A tryptophan on one of its helices is the landmark of this site on a BrnT family toxin from Curvibacter. Around it lie leucine and isoleucine side chains and a scattering of arginines. The binder was a nanobody, numbered sequentially along its chain rather than by an antibody scheme. All structures and binding effects here were predicted, and none were measured.

Target sequence: MVELEYDLLKNEANIRDRGLSYEWVRQFDFESSLIWQDTRQHYSEARYIALGLIGSRAHVVVYAETDRGIRVISFRKANHREQRRYEQETQSRNG

Starting nanobody: QVQLVESGGGLVQAGGSLRLSCAASGYTLSDYDVGWFRQAPGKEREGVAAMWADDDFPLYADSVKGRFTISRDKGKNTVYLQMDSLKPEDTATYYCAANGELPGGTTYSHWGQGTQVTVSS

The predicted pose of the binder on its target:
């Protein structure tokens, strides 16, 4: 089982601002997600962006890999463009 | 005005059960993602369970999975949290939240005032 780590204060803020708990990332479907490395800045550790599903709804997880799993850096619902991208990209792979 | 009212909290012995209800007025709750959250004294608020609006997909924190069940009754405009096999660690104020979006993608949340659950050993 992949272990999940996150900052407790960031999680509380995400709950307050978005109604989303980082705990929900345990149910995120990484296997079917679109993943790429986050190159927006030069980070001290590699960071990844995953666009994937919880249920039928697309979400975006930014994370770093740990020895035993992942550390969640941010977590939100996908916007309309990202939802369309996910649908288009995964339809092509299944086609 | 949108209001959420939690009920069903109380004092219960470890191993017991409670059912929390979250009734909405001023809007149709089935149009919203809903969630149950809890906060014990001195701790951060944490997610317990959630359900998406469109597909009723349930989500649970690992600490409650298999013991708690979230459900929705569209006819009664109410969301429930069935809590079985309660433990002292479940003692907290439980909050219901409904999460929506404004045009343009900005999110907003409506929160209830909370209901106390106390589990004695």
């Amino acid at each position: 089982m992949v272990e999940l780590e996150y900052d407790l204060l960031k999680n509380e803020a995400n709950i307050r601002d978005r109604g989303l708990s980082y705990e929900w990332v345990r149910q995120f479907d990484f296997e079917s997600s679109l993943i790429w490395q986050d190159t927006r800045q030069h980070y001290s550790e590699a960071r990844y962006i995953a666009l994937g599903l919880i249920g039928s709804r697309a979400h975006v997880v930014v994370y770093a890999e740990t020895d035993r799993g992942i550390r969640v850096i941010s977590f939100r619902k996908a916007n309309h463009r990202e939802q369309r991208r996910y649908e288009q990209e995964t339809q092509s792979r299944n086609g | 005005q949108v209001q959420l009212v939690e009920s069903g909290g109380g004092l219960v012995q470890a191993g017991g059960s409670l059912r929390l209800s979250c009734a909405a007025s001023g809007y149709t709750l089935s149009d919203y993602d809903v969630g149950w959250f809890r906060q014990a004294p001195g701790k951060e608020r944490e997610g317990v369970a959630a359900m998406w609006a469109d597909d009723d997909f349930p989500l649970y924190a690992d600490s409650v999975k298999g013991r708690f069940t979230i459900s929705r009754d569209k006819g009664k405009n109410t969301v429930y949290l069935q809590m079985d096999s309660l433990k002292p660690e479940d003692t907290a104020t439980y909050y219901c939240a409904a999460n929506g979006e404004l045009p343009g993608g900005t999110t907003y949340s409506h929160w209830g005032q909370g209901t106390q659950v106390t589990v004695s050993s």

In the starting model, the binder's CDR2 covered the hydrophobic part of the site. Its A50 and L59 lay against that tryptophan, the target's W24, while its W52, F57 and L59 gathered around the target's I54. D33 in CDR1 formed salt bridges with the target's R57 and K77, and the framework residues F37 and W111 rested on the target's I15. Each candidate was made from the best design so far, the template, and compared with it. All mutations were in the binder.

The predicted outcome for A53W was a large loss of affinity. This CDR2 alanine had only grazed the target's R57, and with tryptophan there the nanobody could not be placed with confidence. The indole may have been too bulky for a position so near the target surface.

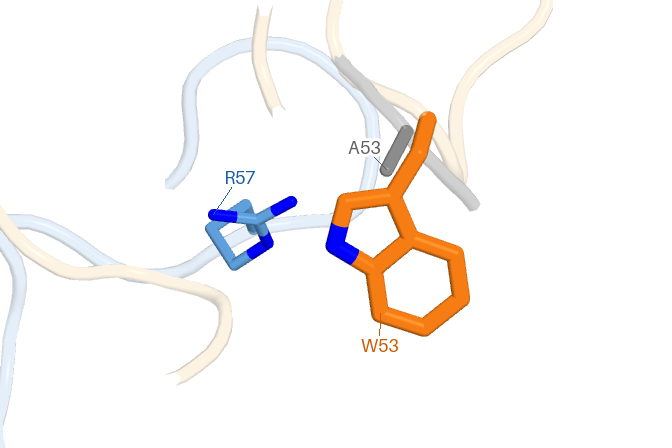
A53W overlaid on the template's pose near target R57, with the old side chain in gray, the new one in orange and target residues in blue. These views use one predicted model apiece and draw its polar contacts as dashes; the text counts only contacts that most of the models share.

The short version for W52G, A53S and G105D together: much worse predicted binding. No reliable pose emerged. W52 had lain against the target's L20, I54 and H59 and hydrogen-bonded to the I54 backbone, whereas A53 was marginal and G105 in CDR3 had no lasting contact. Losing the indole was the obvious suspect, though this candidate could not separate the mutations.

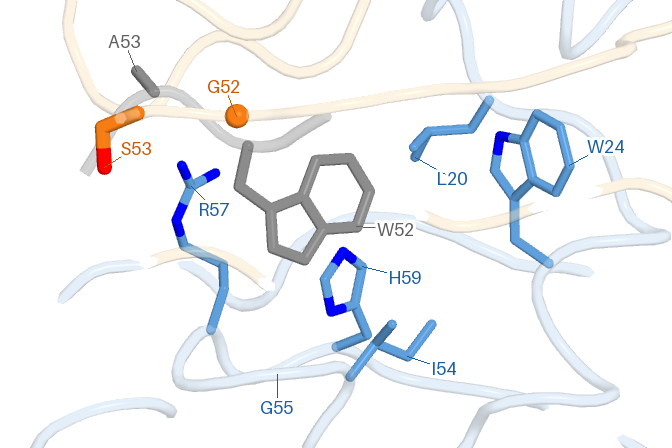
W52G and A53S overlaid on the template's pose, with target L20, W24, I54, G55, R57 and H59.

Variant G104D was predicted to enhance affinity. Neither glycine nor aspartate at this CDR3 position held a steady contact, and the binder's D33 lost its salt bridge to the target's K77, so the contacts did not explain the gain. Extra negative charge might suit so basic a site, or replacing glycine might have steadied the loop. G104D entered the template.

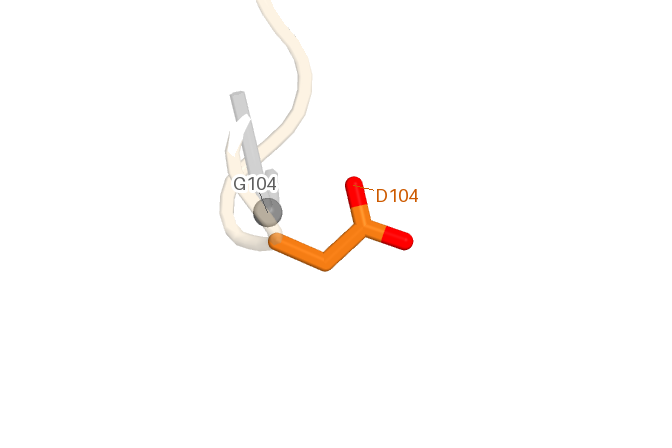
G104D, with no target residue close enough to be drawn.

The G105Y variant was expected to bind far less well. The tyrosine just reached the target's H80, where glycine had made no steady contact. Meanwhile the target's K77 changed salt-bridge partners, from the binder's E101 back to D33. That suggested a disturbance of CDR3 with little gained in return, and glycine stayed.

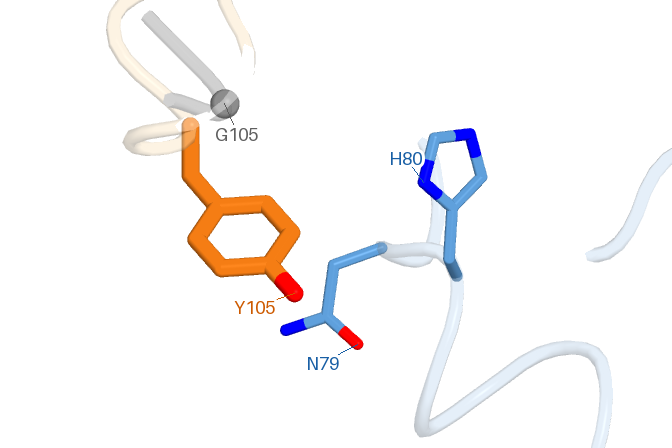
G105Y beside target N79 and H80.

For L59F, the prediction was a steep fall in affinity. The CDR2 leucine had fitted against the target's W24, Q27 and I54, and the phenylalanine version had no dependable pose. Phenylalanine is also hydrophobic, so the likely difficulty was fitting a broad, rigid ring among those side chains.

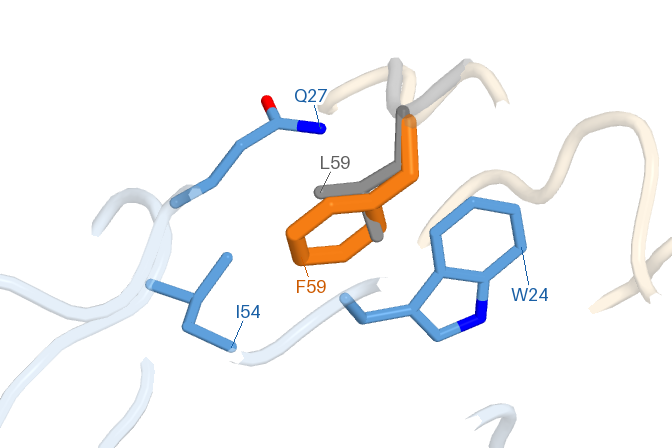
L59F overlaid on the template's pose, with target W24, Q27 and I54.

In brief, T107P gave better predicted binding. The CDR3 threonine had only brushed the target's D17 and R18. Proline settled against R18, as did the binder's N99, although the salt bridge from E101 to the target's K77 went. Proline restricts the backbone and offers a nonpolar ring to an arginine's aliphatic stem, and either property could have helped. The template now carried G104D and T107P.

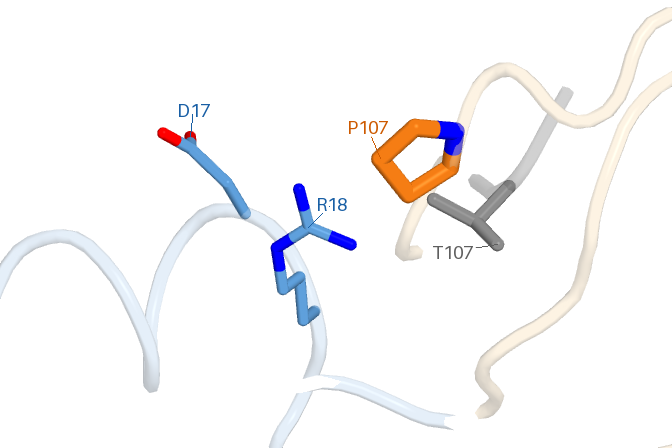
T107P beside target D17 and R18.

Variant D33Y was modelled as strongly affinity-lowering. Tyrosine gave up the salt bridge to the target's R57 and instead lay against L20 and hydrogen-bonded to W24. The binder's W52 lost its hold on the target's L20 and I54, backbone hydrogen bond included, and met K77 instead. The binder's D62 also came near the like-charged E23 of the target. The new ring appeared to have won its contacts by dislodging W52.

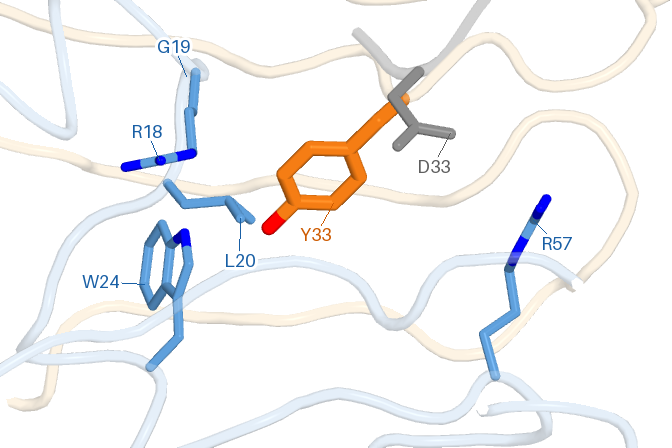
D33Y among target R18, G19, L20, W24 and R57.

The candidate combining L59T, P107I and Y108H was expected to bind much more weakly. It yielded no trustworthy pose. Threonine offered less nonpolar surface to the target's W24 and I54, isoleucine removed the proline ring beside R18, and histidine replaced a CDR3 tyrosine that had scarcely met D17. The first two changes seemed the likelier causes, but none was isolated.

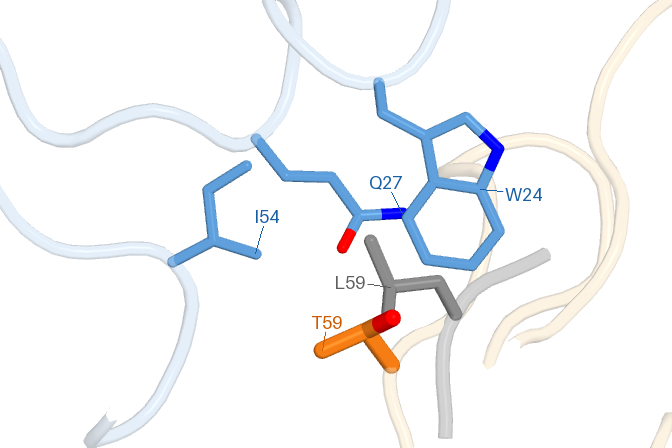
L59T with target W24, Q27 and I54.

The predicted result for D33E, N99L and S109N was a large drop in affinity. Glutamate kept the salt bridge to the target's R57 and reached K77 as well. In CDR3, leucine lay against the target's G19 where N99 had met R18, and asparagine preserved the serine's hydrogen bond to the D17 backbone. The binder's W111, however, lost its hydrogen bond to the target's R16 backbone. A shift along this stretch may have outweighed the added salt bridge, though no single mutation could be blamed.

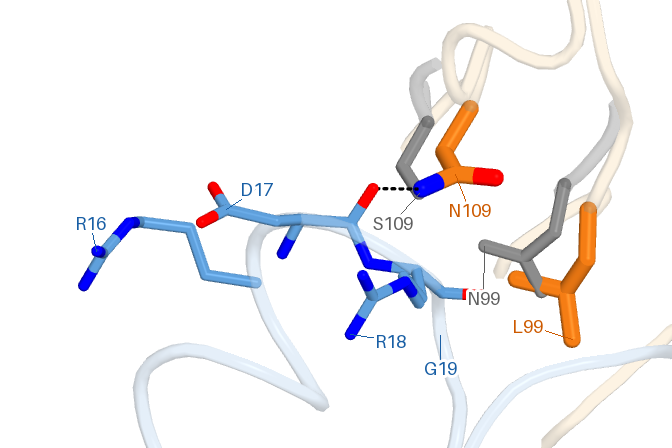
S109N and N99L along target R16, D17, R18 and G19.

The short version for S109T: far poorer predicted binding. Threonine kept the hydrogen bond to the target's D17 backbone and added one to the G19 backbone, while the binder's N99 gained one to the R18 backbone. Yet both N99 and P107 stopped packing against R18. The extra methyl group apparently rearranged the loop, and the new hydrogen bonds did not make up for it.

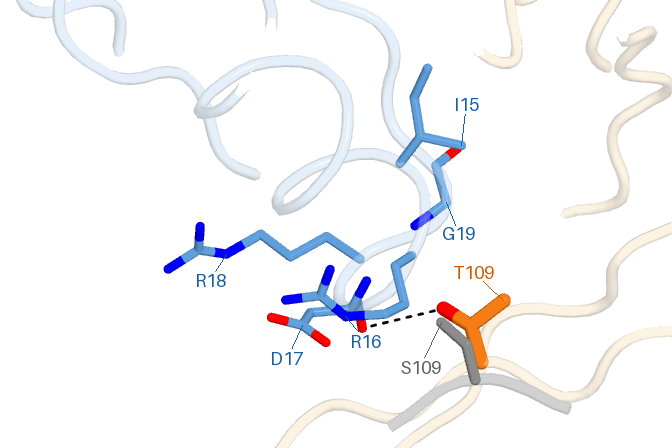
S109T along target I15 through G19.

Variant L59R came out as sharply affinity-lowering in the prediction. The leucine's contacts with the target's W24, Q27 and I54 gave way to a complex with no well-defined pose. A long, charged side chain was presumably a poor match for this snug, largely nonpolar spot.

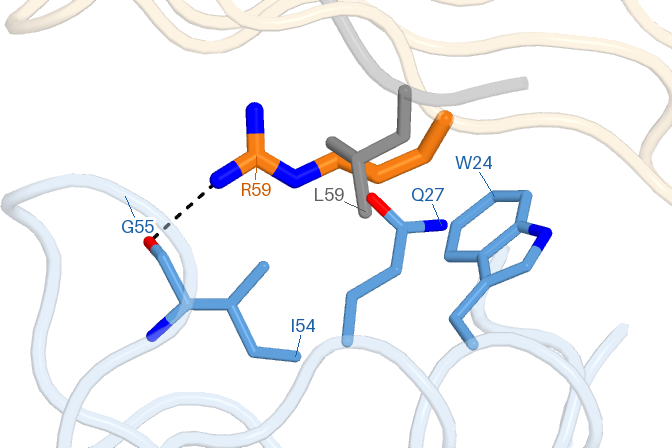
L59R overlaid on the template's pose, with target W24, Q27, I54 and G55.

The S109R variant was computed to bind much worse. Arginine did more locally than serine, lying along the target's R16 and D17 and hydrogen-bonding to the backbone of both. But the binder's P107 came off the target's R18, and W111 lost its hydrogen bond to the R16 backbone. As with threonine, a larger residue here seemed to gain contacts at its neighbours' expense.

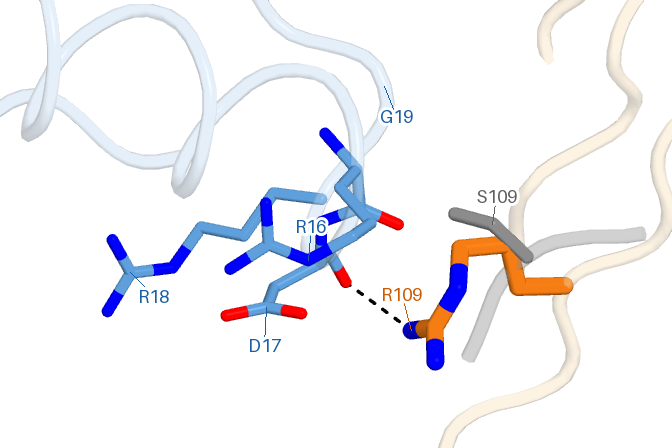
S109R along target R16, D17, R18 and G19.

For A50M, P107V and S109T together, the prediction was a heavy loss of affinity. Methionine in CDR2 still met the target's W24, valine still met R18, and the binder's D33 regained K77. Threonine again bonded to the target's D17 and G19 backbone, and N99 again traded its packing on R18 for a backbone hydrogen bond. Since S109T alone had been very costly, this candidate said little about the other two mutations.

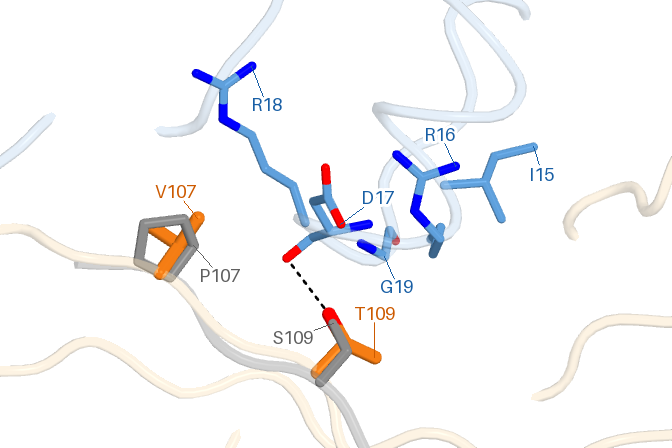
S109T and P107V along target I15 through G19.

The upshot of D56E, L59I and G100R was better predicted binding. Isoleucine kept the leucine's contacts with the target's W24, Q27 and I54. Position 56 in CDR2 and position 100 in CDR3 had no steady partner before or after. The gain in contacts came at the binder's D54, which now lay against the target's R57 and formed a salt bridge with K77. A subtle resettling of CDR2 was plausible, but the credit could not be divided, and all three mutations joined the template.

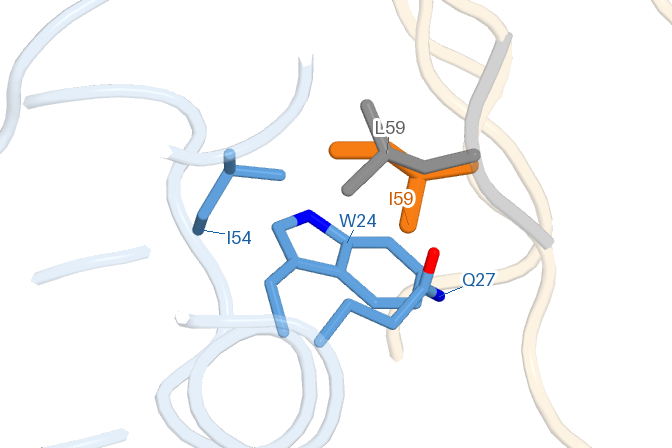
L59I with target W24, Q27 and I54.

Variant W52G, this time on its own, was predicted to weaken binding greatly. In this template the tryptophan touched the target's L20, I54, R57 and H59 and hydrogen-bonded to the I54 backbone. With glycine, no convincing pose remained. This supported the earlier suspicion that the indole anchored CDR2 on the target.

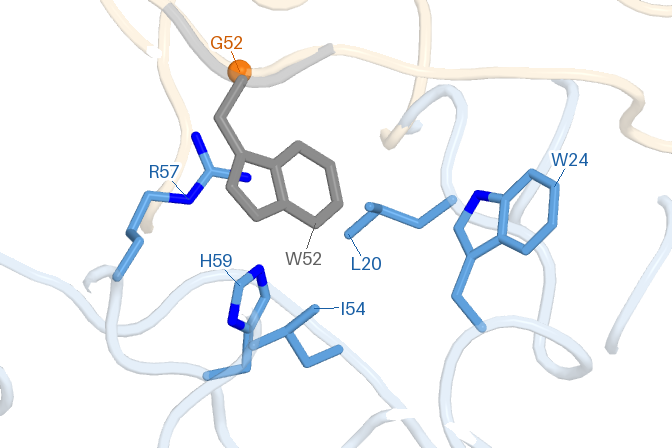
W52G overlaid on the template's pose, with target L20, W24, I54, R57 and H59.

The L102I variant was expected to bind about equally well. Neither isomer made a persistent contact from this CDR3 position, so moving the branch point probably mattered little. The template kept its leucine.

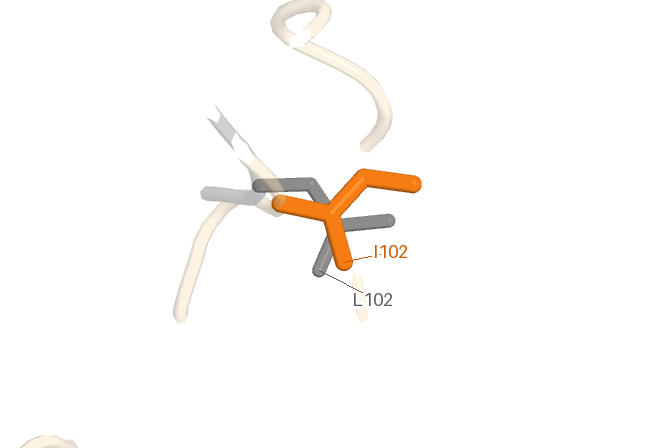
L102I, with no target residue near enough to be drawn.

The predicted outcome for F57Q was a major loss of affinity. The CDR2 phenylalanine had covered the target's I54 and G55, whereas glutamine only skimmed G55. The binder's D54 lost its contacts with the target's R57 and K77, and D33 and W52 engaged K77 instead. A flat ring can lie close over a glycine, and removing it seemed to unsettle the rest of the loop.

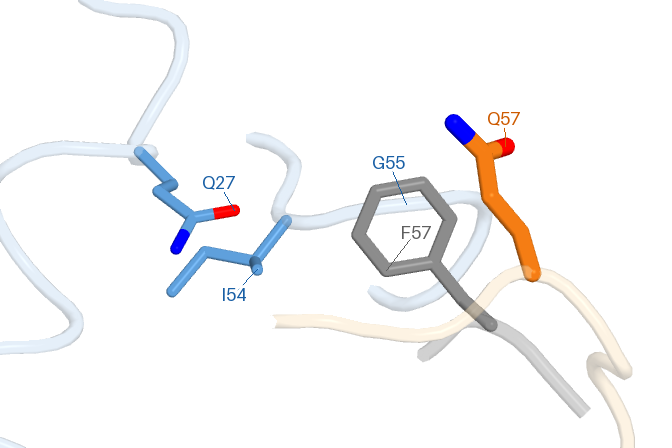
F57Q with target Q27, I54 and G55.

In short, F57L, N99D and Y108E gave much weaker predicted binding. Leucine held no steady contact where phenylalanine had met the target's I54 and G55, and glutamate lost the tyrosine's light touch on D17. Aspartate stayed against R18 and added a hydrogen bond to the G19 backbone. The binder's D54 came off the target's R57, W52 left L20, and both D33 and W52 engaged K77. The resemblance to F57Q pointed to the missing ring, although the other mutations may have contributed.

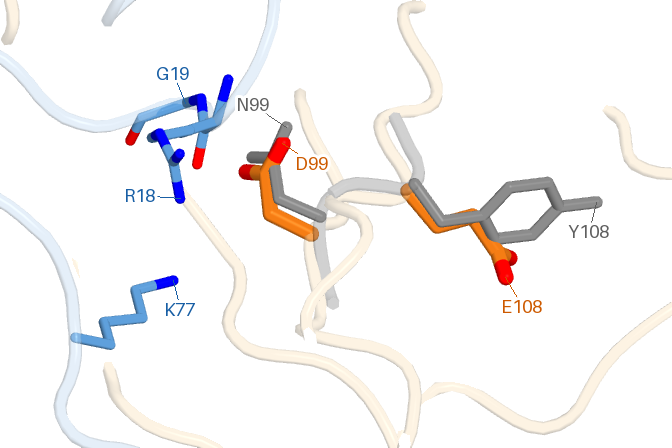
N99D and Y108E with target R18, G19 and K77.

The best design overall carried D56E, L59I, G100R, G104D and T107P. It was predicted to bind far better than the starting nanobody, with a confidently modelled interface.

Final nanobody: QVQLVESGGGLVQAGGSLRLSCAASGYTLSDYDVGWFRQAPGKEREGVAAMWADDEFPIYADSVKGRFTISRDKGKNTVYLQMDSLKPEDTATYYCAANRELPDGTPYSHWGQGTQVTVSS

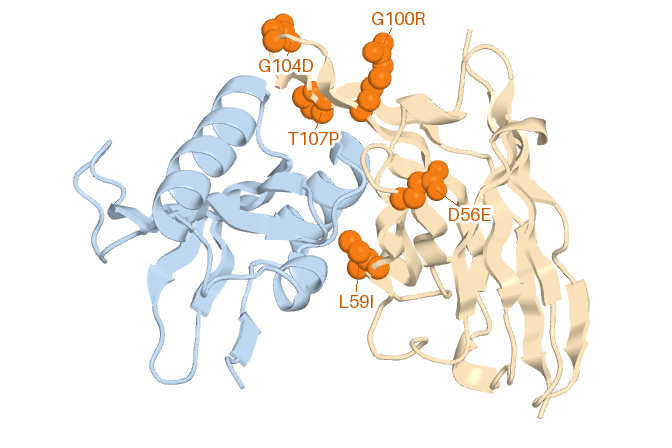
The final complex, with the target in pale blue, the binder in pale orange and side chains that differ from the start as orange spheres.

The predictions favored a binder that covers the target's hydrophobic patch with well-fitted CDR2 side chains. That meant tryptophan at 52 against the target's L20, I54, R57 and H59, phenylalanine at 57 over I54 and G55, and leucine or isoleucine at 59 against W24, Q27 and I54. Acidic residues suited the basic rim, with the binder's D33 on the target's R57, D54 on R57 and K77, and E101 on R18. The binder's D55 hydrogen-bonded to the target's S56, and F37 and W111 covered I15, though these were never varied.

In CDR3, the models preferred a small serine at 109 against the target's D17 backbone, with N99 beside R18. They also favored aspartate at 104 and proline at 107, although neither held a steady target contact in the final model. The changes to avoid were removing the rings at 52 or 57, introducing bulky aromatics at 33, 53, 59 or 105, putting arginine at 59, and enlarging 109. Added hydrogen bonds repeatedly failed to improve predicted binding when the packing around them was lost.